A proline in a loop just past the end of a helix was the landmark of the site. It belonged to the target, an Asp23/Gls24 family envelope stress response protein from Actinomycetes, and the binder was an antibody Fv. All structures and effects on binding were computed by a predictive model, and none was measured.

Target sequence: MSADSGAQDRAEQIAAAVCSLPGVAGLHGGMFGEVGTYLPGRRVVGVRIGESRVAVHVSLVLDAPVLDTAAAVRTAAQQVVALPVDVTVEDIVPESFS

Starting Fv: VH: EVQLVQSGAEVKKPGSSVKVSCKASGGTFRHYITSWVRQAPGQGLEWMGVIFPKFDFRNYAQKFQGRVTITADESTSTAYMELSSLRSEDTAVYYCARRRLGRWGVDSWGQGTLVTVSS VL: NFMLTQPHSVSESPGKTVTISCTRSSGDSIGFYVQWYQQRPGSAPTTVIYEDKKRPSGVPDRFSGSIDSSSNSASLTISGLKTEDEADYYCQSFDVPYLAEVFGGGTKLTVL

Here is the predicted structure of the unmutated complex.
Amino acid sequence: MSADSGAQDRAEQIAAAVCSLPGVAGLHGGMFGEVGTYLPGRRVVGVRIGESRVAVHVSLVLDAPVLDTAAAVRTAAQQVVALPVDVTVEDIVPESFS
Amino acid sequence: EVQLVQSGAEVKKPGSSVKVSCKASGGTFRHYITSWVRQAPGQGLEWMGVIFPKFDFRNYAQKFQGRVTITADESTSTAYMELSSLRSEDTAVYYCARRRLGRWGVDSWGQGTLVTVSS
Amino acid sequence: NFMLTQPHSVSESPGKTVTISCTRSSGDSIGFYVQWYQQRPGSAPTTVIYEDKKRPSGVPDRFSGSIDSSSNSASLTISGLKTEDEADYYCQSFDVPYLAEVFGGGTKLTVL
């Protein structure tokens, strides 16, 4: 029985909370797909929970106020986990769902 | 334009529960975020909570925490709001409202569902 | 968390201009992304302004929104008032620490 199984569930919770925010187009796995959390049978893109810090990588919509939206992403992730959160805005994209 | 059609008006006794449905016609249901907002007679709009079906994400206003449950059924493109332990001040029109991923404003509002709580 | 305060009512004559204010009580400087909704009696609300000043398709350009960051407030301005503009107007924003939506108390616009 792993003590870390709750941390993996929290990666999904962070992803959901972040993607619910206005201005967020989605999570982003990094230039080479390197940012994510592996769970049994699936992967959470753009969220990594370390021992002392959390990394969240996002794409924003074209007209999103970048700094304000990034701050909202940080706050949302911090409500799920009580750790410092590093937010990286990887991309600015149109309001497409593709 | 996507239309949101809600279930019909209900009359309930204090202490009971109500479950209001909100069916979307058209559009990609899982990519939209649905909020529930109510309005008591002669009063303003009051946010109750939100669901984002893609991630099964939910958030509720603190006032309703413990009494409200918001769910969705992707196969029928329907969101639900259930409010328990009803009291007379829960008499209101209940609206669902929908916004796209990444958007700040509501695209569509349901027509509203009147719930009357009386003995 | 914060509150949004609107005047209870405003009135003005057809053809004139009215401005409805929306003031955030206090709060951290997550930028304001204020939405404005119009609600006619017996009807569901509709969006007239989103993201401070953007208009949805189909909303006339006589509806405009603005932000005054020094007073922590937003405004909806309706020029060329028509009798059909008589409605309740609500401002709305997001309370990020709670991932919540906050509505103002609403303003009844009367077109005399």

Binder residues are marked HC (heavy chain) or LC (light chain) and numbered sequentially along each chain; unmarked residues are the target's. At the start, HC Trp104 lay against that proline, Pro22. HC Ile33, Phe52, Phe55, Phe57 and Leu101 covered the target's helix at Ala16, Cys19 and Ser20, while HC Arg100 formed a salt bridge with Glu95.

Step 1, HC p.Phe57Val/HC p.Trp104Gly/LC p.Pro97Ile, gave a better predicted binder. The smaller HC Val57 still reached Ala16, and LC Ile97 rested on Gln79, which the proline had only grazed. HC Gly104 largely let go of Pro22, but LC Tyr33 took up that contact, and HC Arg103 paired with Asp63. Removing the bulky tryptophan may have let its neighbours approach, though no change was isolated. This design became the current lead.

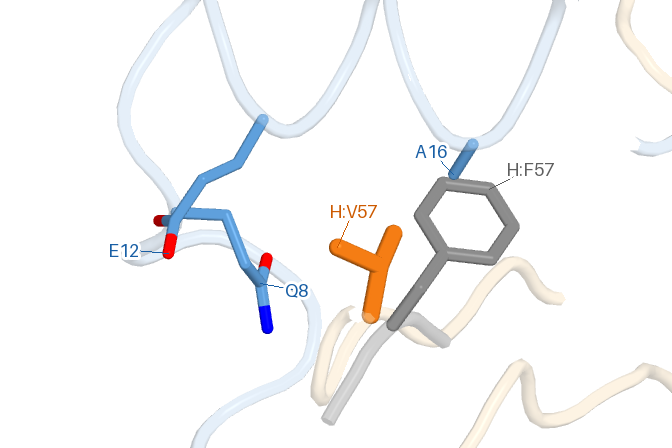
HC p.Phe57Val near Gln8, Glu12 and Ala16, with the old side chain overlaid in gray, the new one in orange and target residues in blue. The close-ups each come from a single predicted structure, whose polar contacts are dashed; the text counts only contacts that most of the models share.

Step 2, HC p.Val57Thr/HC p.Arg58Ser/HC p.Arg103Lys/HC p.Gly104Glu, was strongly disfavored by the calculation, and the binder could not be placed reliably. HC Arg103 in CDR-H3 had bridged Asp63 and Glu95, so replacing it while adding an acid next door plausibly suited this acidic patch badly.

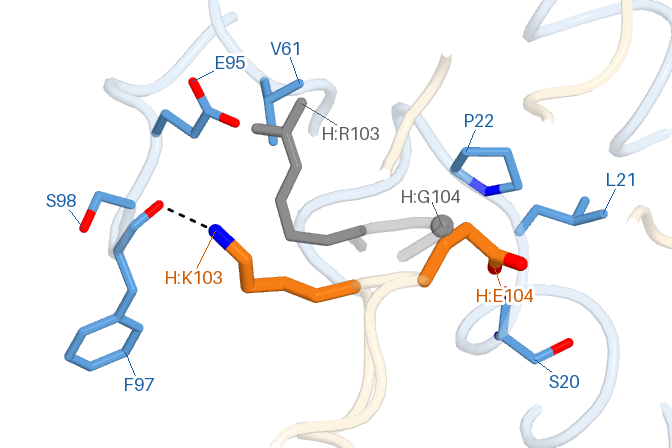
HC p.Arg103Lys/HC p.Gly104Glu with Pro22, Val61 and Glu95.

With HC p.Ile33Tyr/HC p.Gly102Leu/LC p.Glu51Met in step 3, predicted affinity decreased sharply. In the current lead, HC Gly102 hydrogen-bonded to Gly23, backbone to backbone, and HC Ile33 brushed Ser20. Removing the charge of LC Glu51 near Asp63 might have eased a repulsion, but no dependable complex emerged to explain the loss.

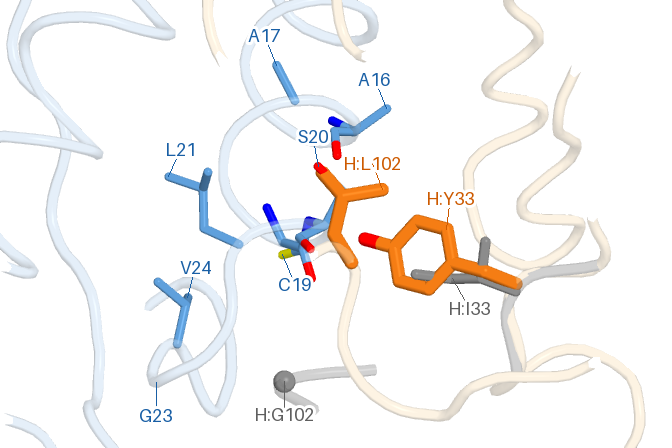
HC p.Ile33Tyr/HC p.Gly102Leu overlaid near Cys19, Ser20 and Gly23.

Step 4 tried HC p.Arg58Ser/HC p.Arg99Ser/HC p.Gly102Gln/HC p.Gly104Lys and brought a large predicted loss, with an uncertain binding mode. HC Arg99 and HC Gly102 had held the backbone of Ser20 and Gly23, respectively, and rewriting so much of CDR-H3 may have upset that alignment.

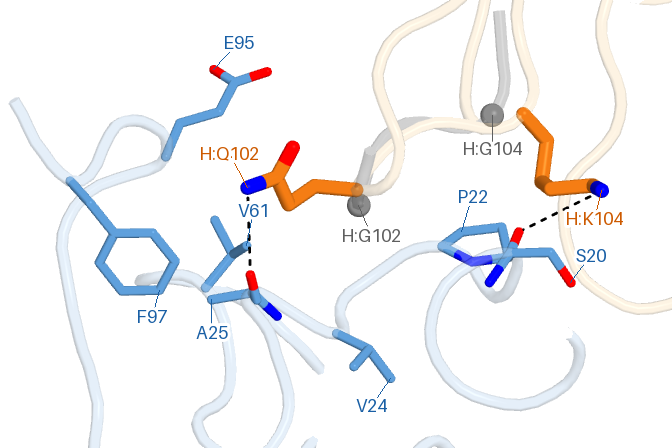
HC p.Gly102Gln/HC p.Gly104Lys with Pro22, Val24 and Val61.

Step 5, HC p.Asp56Gly, left predicted affinity essentially unchanged. This CDR-H2 aspartate had only skimmed Gln8, and glycine made no lasting contact, suggesting that the acid contributed little. The current lead was kept.

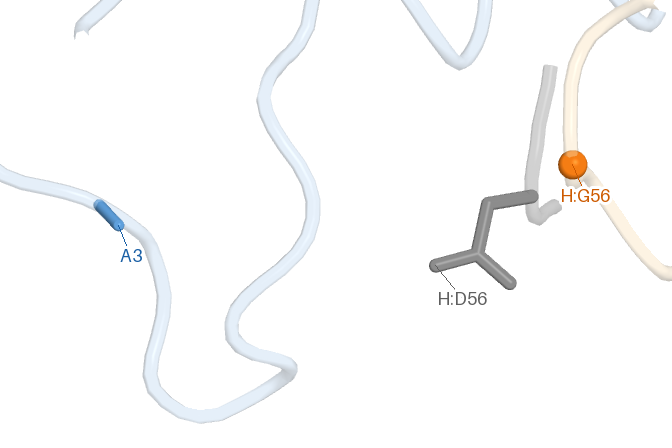
HC p.Asp56Gly with Ala3.

Step 6, HC p.Phe55Asn/HC p.Val57His/HC p.Arg99Gln/HC p.Gly102Thr, produced a far poorer predicted binder with no trustworthy placement. HC Phe55 had covered Ala15, Ala16 and Cys19, and HC Val57 shared Ala16. Polar replacements probably matched this nonpolar face poorly, although the CDR-H3 residues bonded to Ser20 and Gly23 changed too.

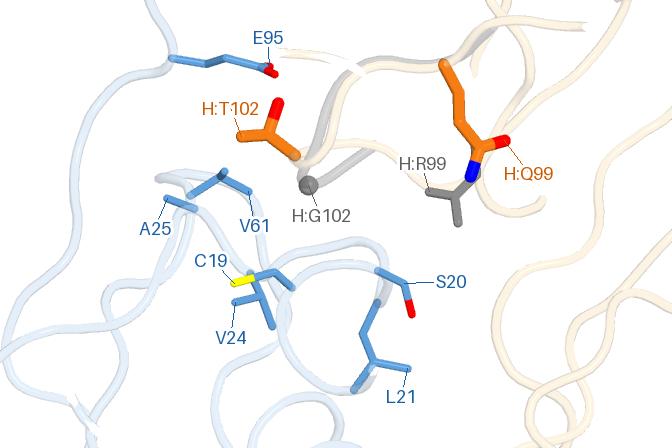
HC p.Arg99Gln/HC p.Gly102Thr overlaid near Ser20, Leu21 and Val24.

In step 7, HC p.Phe55Tyr/HC p.Gly104Tyr/LC p.Ile30Met/LC p.Val96Asn was expected to hurt badly. It added a hydroxyl to the ring on the nonpolar helix face, restored bulk beside Pro22, and replaced the LC residues touching Asp68 and Thr75. The modelled complex was too uncertain to separate these effects.

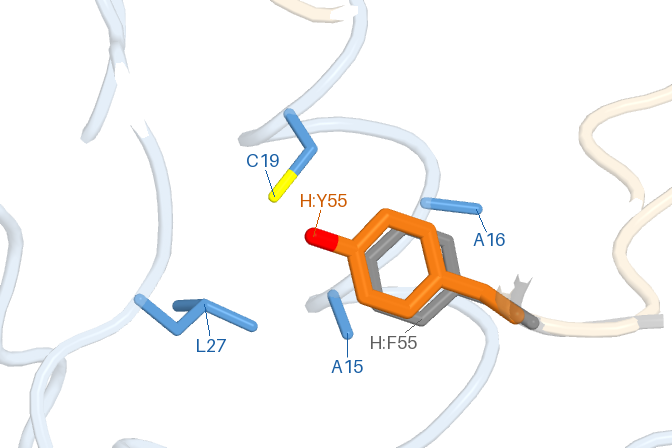
HC p.Phe55Tyr overlaid near Ala15, Ala16, Cys19 and Leu27.

Step 8 tried HC p.Asp56Arg/HC p.Arg58Thr/HC p.Val106Ile/LC p.Asp95Glu and brought a large predicted gain. HC Arg56 lay against Arg42; arginines can stack their flat ends despite sharing a charge. HC Thr58 and LC Glu95 made only glancing contacts, and HC Ile106 had no steady partner. The binder also shifted: HC Gly102 added a backbone hydrogen bond to Val24, HC Phe52 moved from Ser20 onto Cys19, and HC His31 reached Ser98, while HC Arg103 released Asp63. The gain may have come from this reseating as a whole. All four changes passed into the current lead.

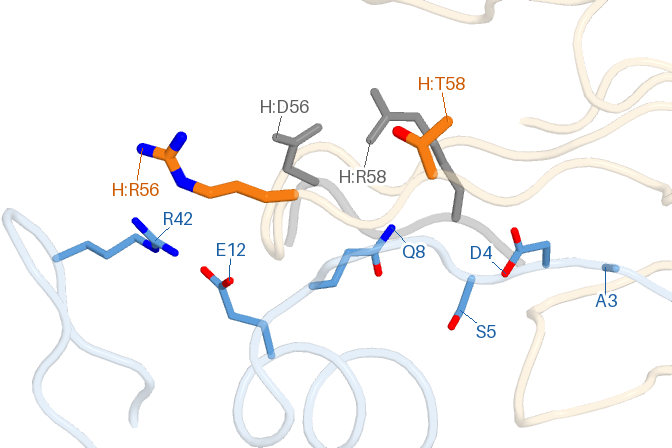
HC p.Asp56Arg/HC p.Arg58Thr with Asp4, Ser5, Gln8 and Arg42.

Predicted affinity decreased steeply with HC p.Gly102Ser/LC p.Val96Trp/LC p.Tyr98Leu, step 9. HC Ser102 still bonded to Gly23 and Val24, but in CDR-L3, LC Trp96 kept Leu21 without the valine's contact to Ala17, and LC Leu98 lost Ala3. The binder moved, perhaps because tryptophan was too large for the valine's place.

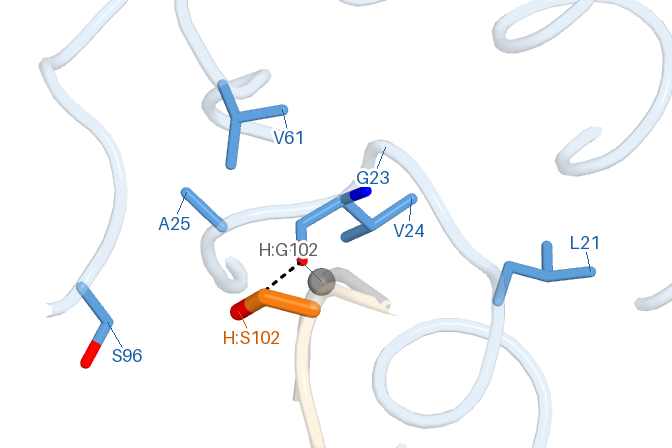
HC p.Gly102Ser with Gly23, Val24 and Ser96.

Step 10, HC p.His31Asn/HC p.Arg56Leu/HC p.Asn59His, was disfavored by the calculation. HC Asn31 lost the histidine's hydrogen bond to Ser98, HC Leu56 traded Arg42 for a backbone bond to Gln8, and HC His59 touched Ser5 without bonding to it. New contacts elsewhere, including LC Ile97 on Val80, apparently did not compensate.

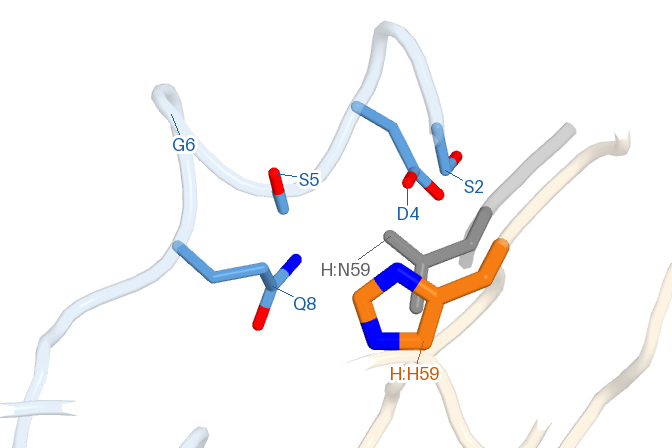
HC p.Asn59His with Asp4, Ser5 and Gln8.

LC p.Leu99Asp, alone in step 11, made a much poorer predicted binder that found no convincing position. The CDR-L3 leucine had covered Ala16. A carboxylate is costly to strip of water and gains nothing comparable from a methyl group, which likely explained the loss.

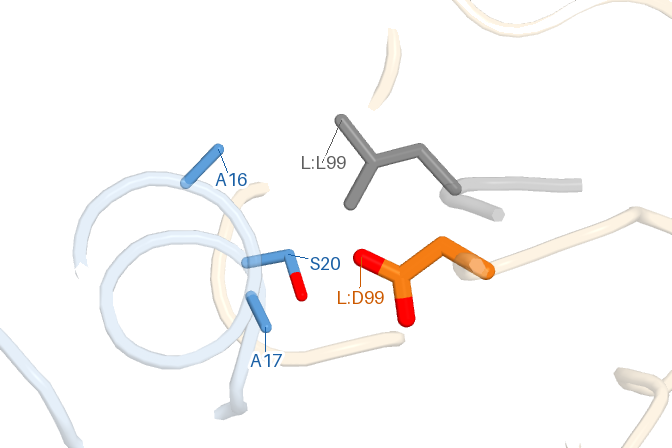
LC p.Leu99Asp overlaid near Ala16, Ala17 and Ser20.

HC p.Gly102Asn, alone in step 12, was favored by the calculation. The backbone bond to Gly23 survived, while the new side chain hydrogen-bonded to the backbone of Val24 and Ser96 and leaned on Val61. A short amide seemed well suited to linking these two target loops. HC Arg103 also regained its salt bridge with Glu95, although HC His31 no longer rested on Ser98, nor HC Leu101 on Cys19. This became the current lead.

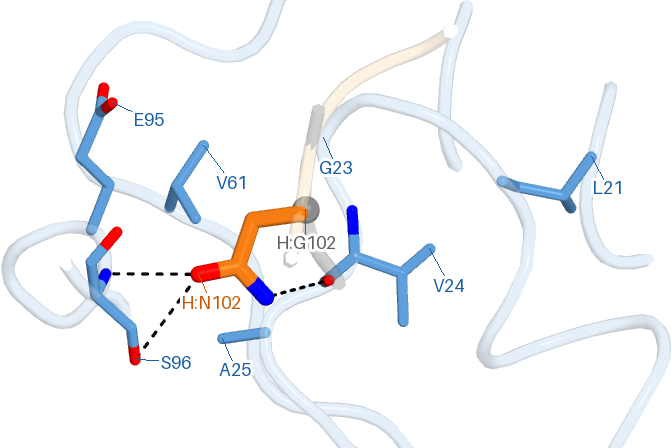
HC p.Gly102Asn with Gly23, Val24, Val61 and Ser96.

Step 13, HC p.Ile33Thr/HC p.Arg103Ser/HC p.Gly104Asn/LC p.Phe94His, led to a large predicted loss. HC Ile33 and LC Phe94 had both pressed on Ser20, and neither polar replacement did. HC Ser103 gave up the Glu95 salt bridge, and HC Asn102 lost its bond to Val24. Closer contact between HC Asn104 and Pro22 was seemingly too little in return.

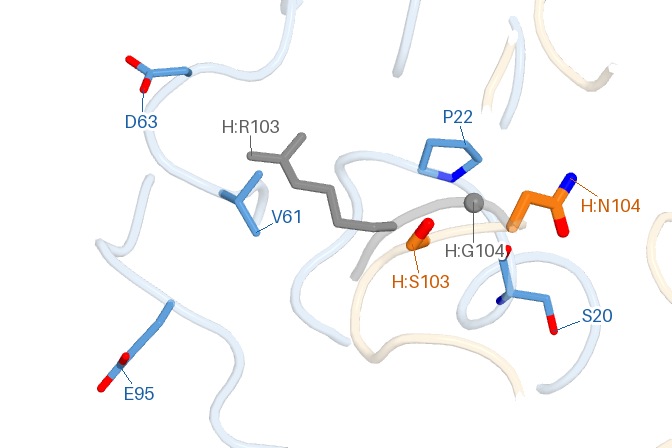
HC p.Arg103Ser/HC p.Gly104Asn with Ser20, Pro22 and Glu95.

After HC p.Thr58Ala/LC p.Val96Ile/LC p.Ile97Thr in step 14, predicted affinity decreased greatly. HC Ala58 lacked the backbone bond to Gln8, LC Ile96 left Ala17 for Ala72 and Thr75, and LC Thr97 only grazed Gln79 where isoleucine had covered Gln79 and Val80. The binder shifted, parting HC Phe52 from Ala16 and HC Arg56 from Arg42. Modest changes in shape thus appeared enough, together, to disturb the fit of both chains.

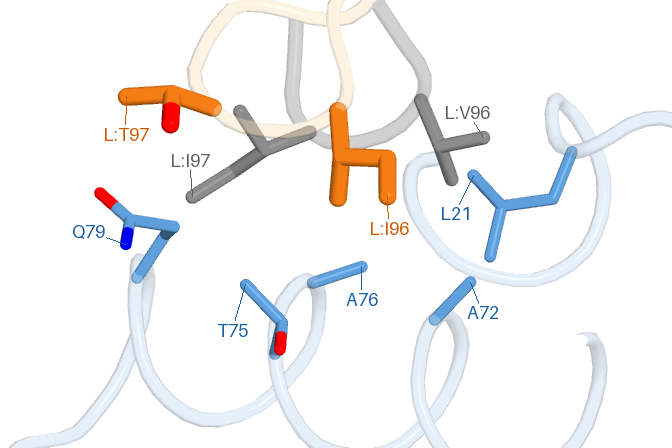
LC p.Val96Ile/LC p.Ile97Thr with Leu21, Ala72, Thr75 and Gln79.

Step 15, HC p.Phe52Val/HC p.Arg56Asp/HC p.Gly105Ala/LC p.Ile97Pro, was heavily disfavored by the calculation. HC Val52 kept Ala16 but fell short of Cys19, and HC Asp56 sat near Glu12, a possible repulsion. LC Pro97 retained Gln79 and Val80, and HC Ala105 stayed out of contact. As the binder moved, HC Asn102 lost Gly23 and Val61.

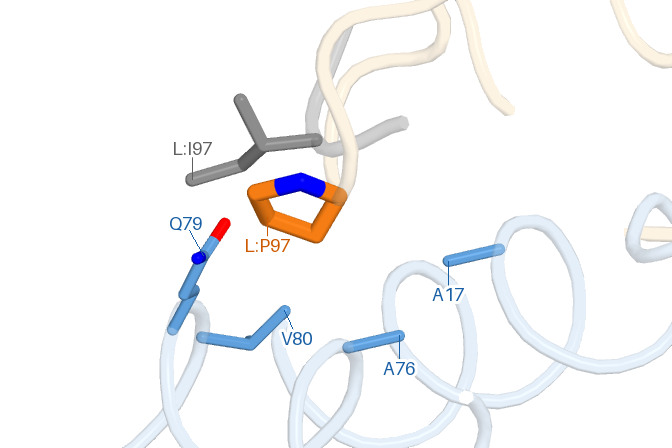
LC p.Ile97Pro with Ala76, Gln79 and Val80.

Step 16, HC p.Tyr32His/HC p.Val57Leu/HC p.Asn102Leu/LC p.Tyr33Trp, yielded a poorer predicted binder. HC Leu102 kept the Gly23 bond and touched Ala25, Val61, Glu95 and Ser98, but could not replace the amide's hydrogen bonds. HC Leu57 turned from Ala16 to Gln8, and LC Trp33 added Leu21 to its Pro22 contact. The broader packing seemed worth less than the contacts surrendered.

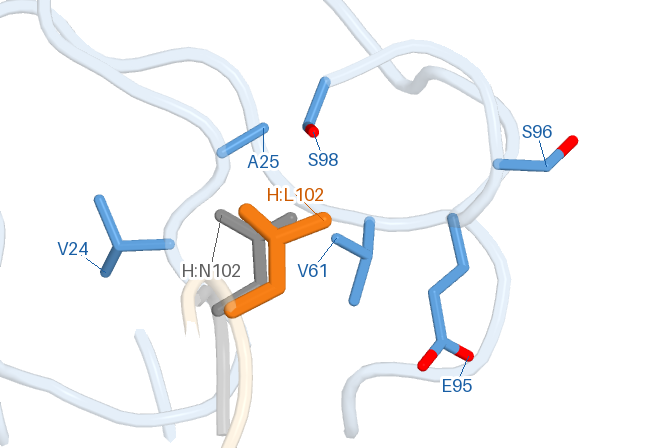
HC p.Asn102Leu with Val24, Ala25, Val61 and Ser96.

In step 17, HC p.Arg103Ala was expected to hurt severely. Alanine lost the salt bridge with Glu95 and made no stable contact. The backbone bonds from HC Asn102 to Gly23 and from HC Thr58 to Gln8 also disappeared, suggesting that the arginine steadied more than its own surroundings.

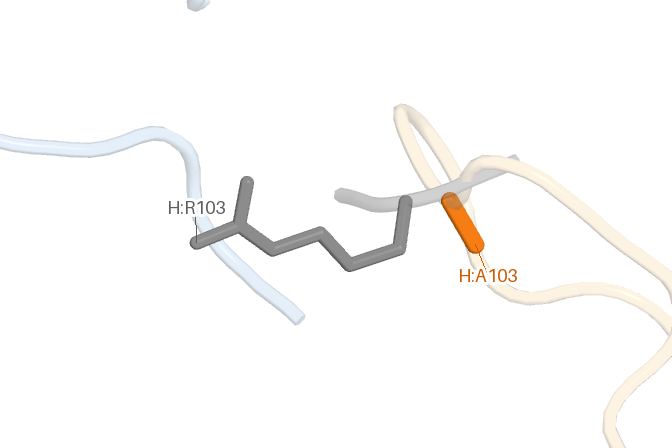
HC p.Arg103Ala, with no target residue near enough to be drawn.

The design from step 12 was the best overall, a far better predicted binder than the start. It carried HC p.Asp56Arg/HC p.Phe57Val/HC p.Arg58Thr/HC p.Gly102Asn/HC p.Trp104Gly/HC p.Val106Ile/LC p.Asp95Glu/LC p.Pro97Ile.

Final Fv: VH: EVQLVQSGAEVKKPGSSVKVSCKASGGTFRHYITSWVRQAPGQGLEWMGVIFPKFRVTNYAQKFQGRVTITADESTSTAYMELSSLRSEDTAVYYCARRRLNRGGIDSWGQGTLVTVSS VL: NFMLTQPHSVSESPGKTVTISCTRSSGDSIGFYVQWYQQRPGSAPTTVIYEDKKRPSGVPDRFSGSIDSSSNSASLTISGLKTEDEADYYCQSFEVIYLAEVFGGGTKLTVL

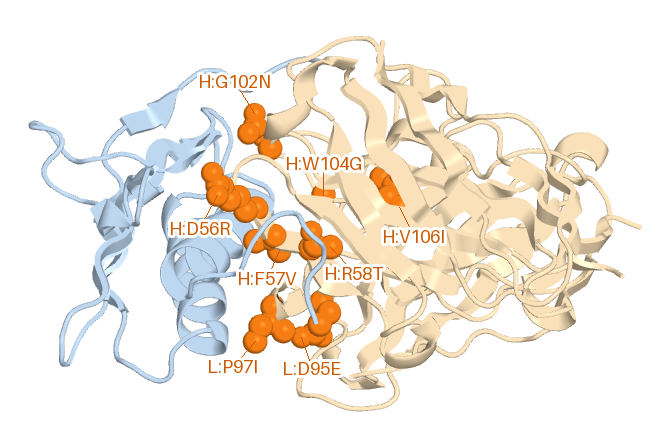
The whole final complex, with the target in pale blue, the binder in pale orange and side chains that differ from the start as orange spheres.

The predictions favored a nonpolar cover over the target's helical surface: HC Phe52, HC Phe55, HC Val57 and LC Leu99 around Ala16 and Cys19, HC Ile33 and LC Phe94 on Ser20, LC Val96 on Ala17 and Leu21, and LC Ile97 on Gln79 and Val80. Beside Pro22, which LC Tyr33 covered, they favored polar contacts: a short amide at HC 102 to bond with the target's backbone, and arginine at HC 103 to pair with Glu95. Single changes supported HC Asn102, HC Arg103 and LC Leu99 directly. The other preferences, including HC Arg56 against Arg42, HC Thr58 by Gln8 and glycine at HC 104, rested on combined changes. The clearest things to avoid were an acid at LC 99 facing Ala16 and removal of the arginine at Glu95. Less certainly, the predictions argued against making the nonpolar cover more polar or enlarging LC Val96.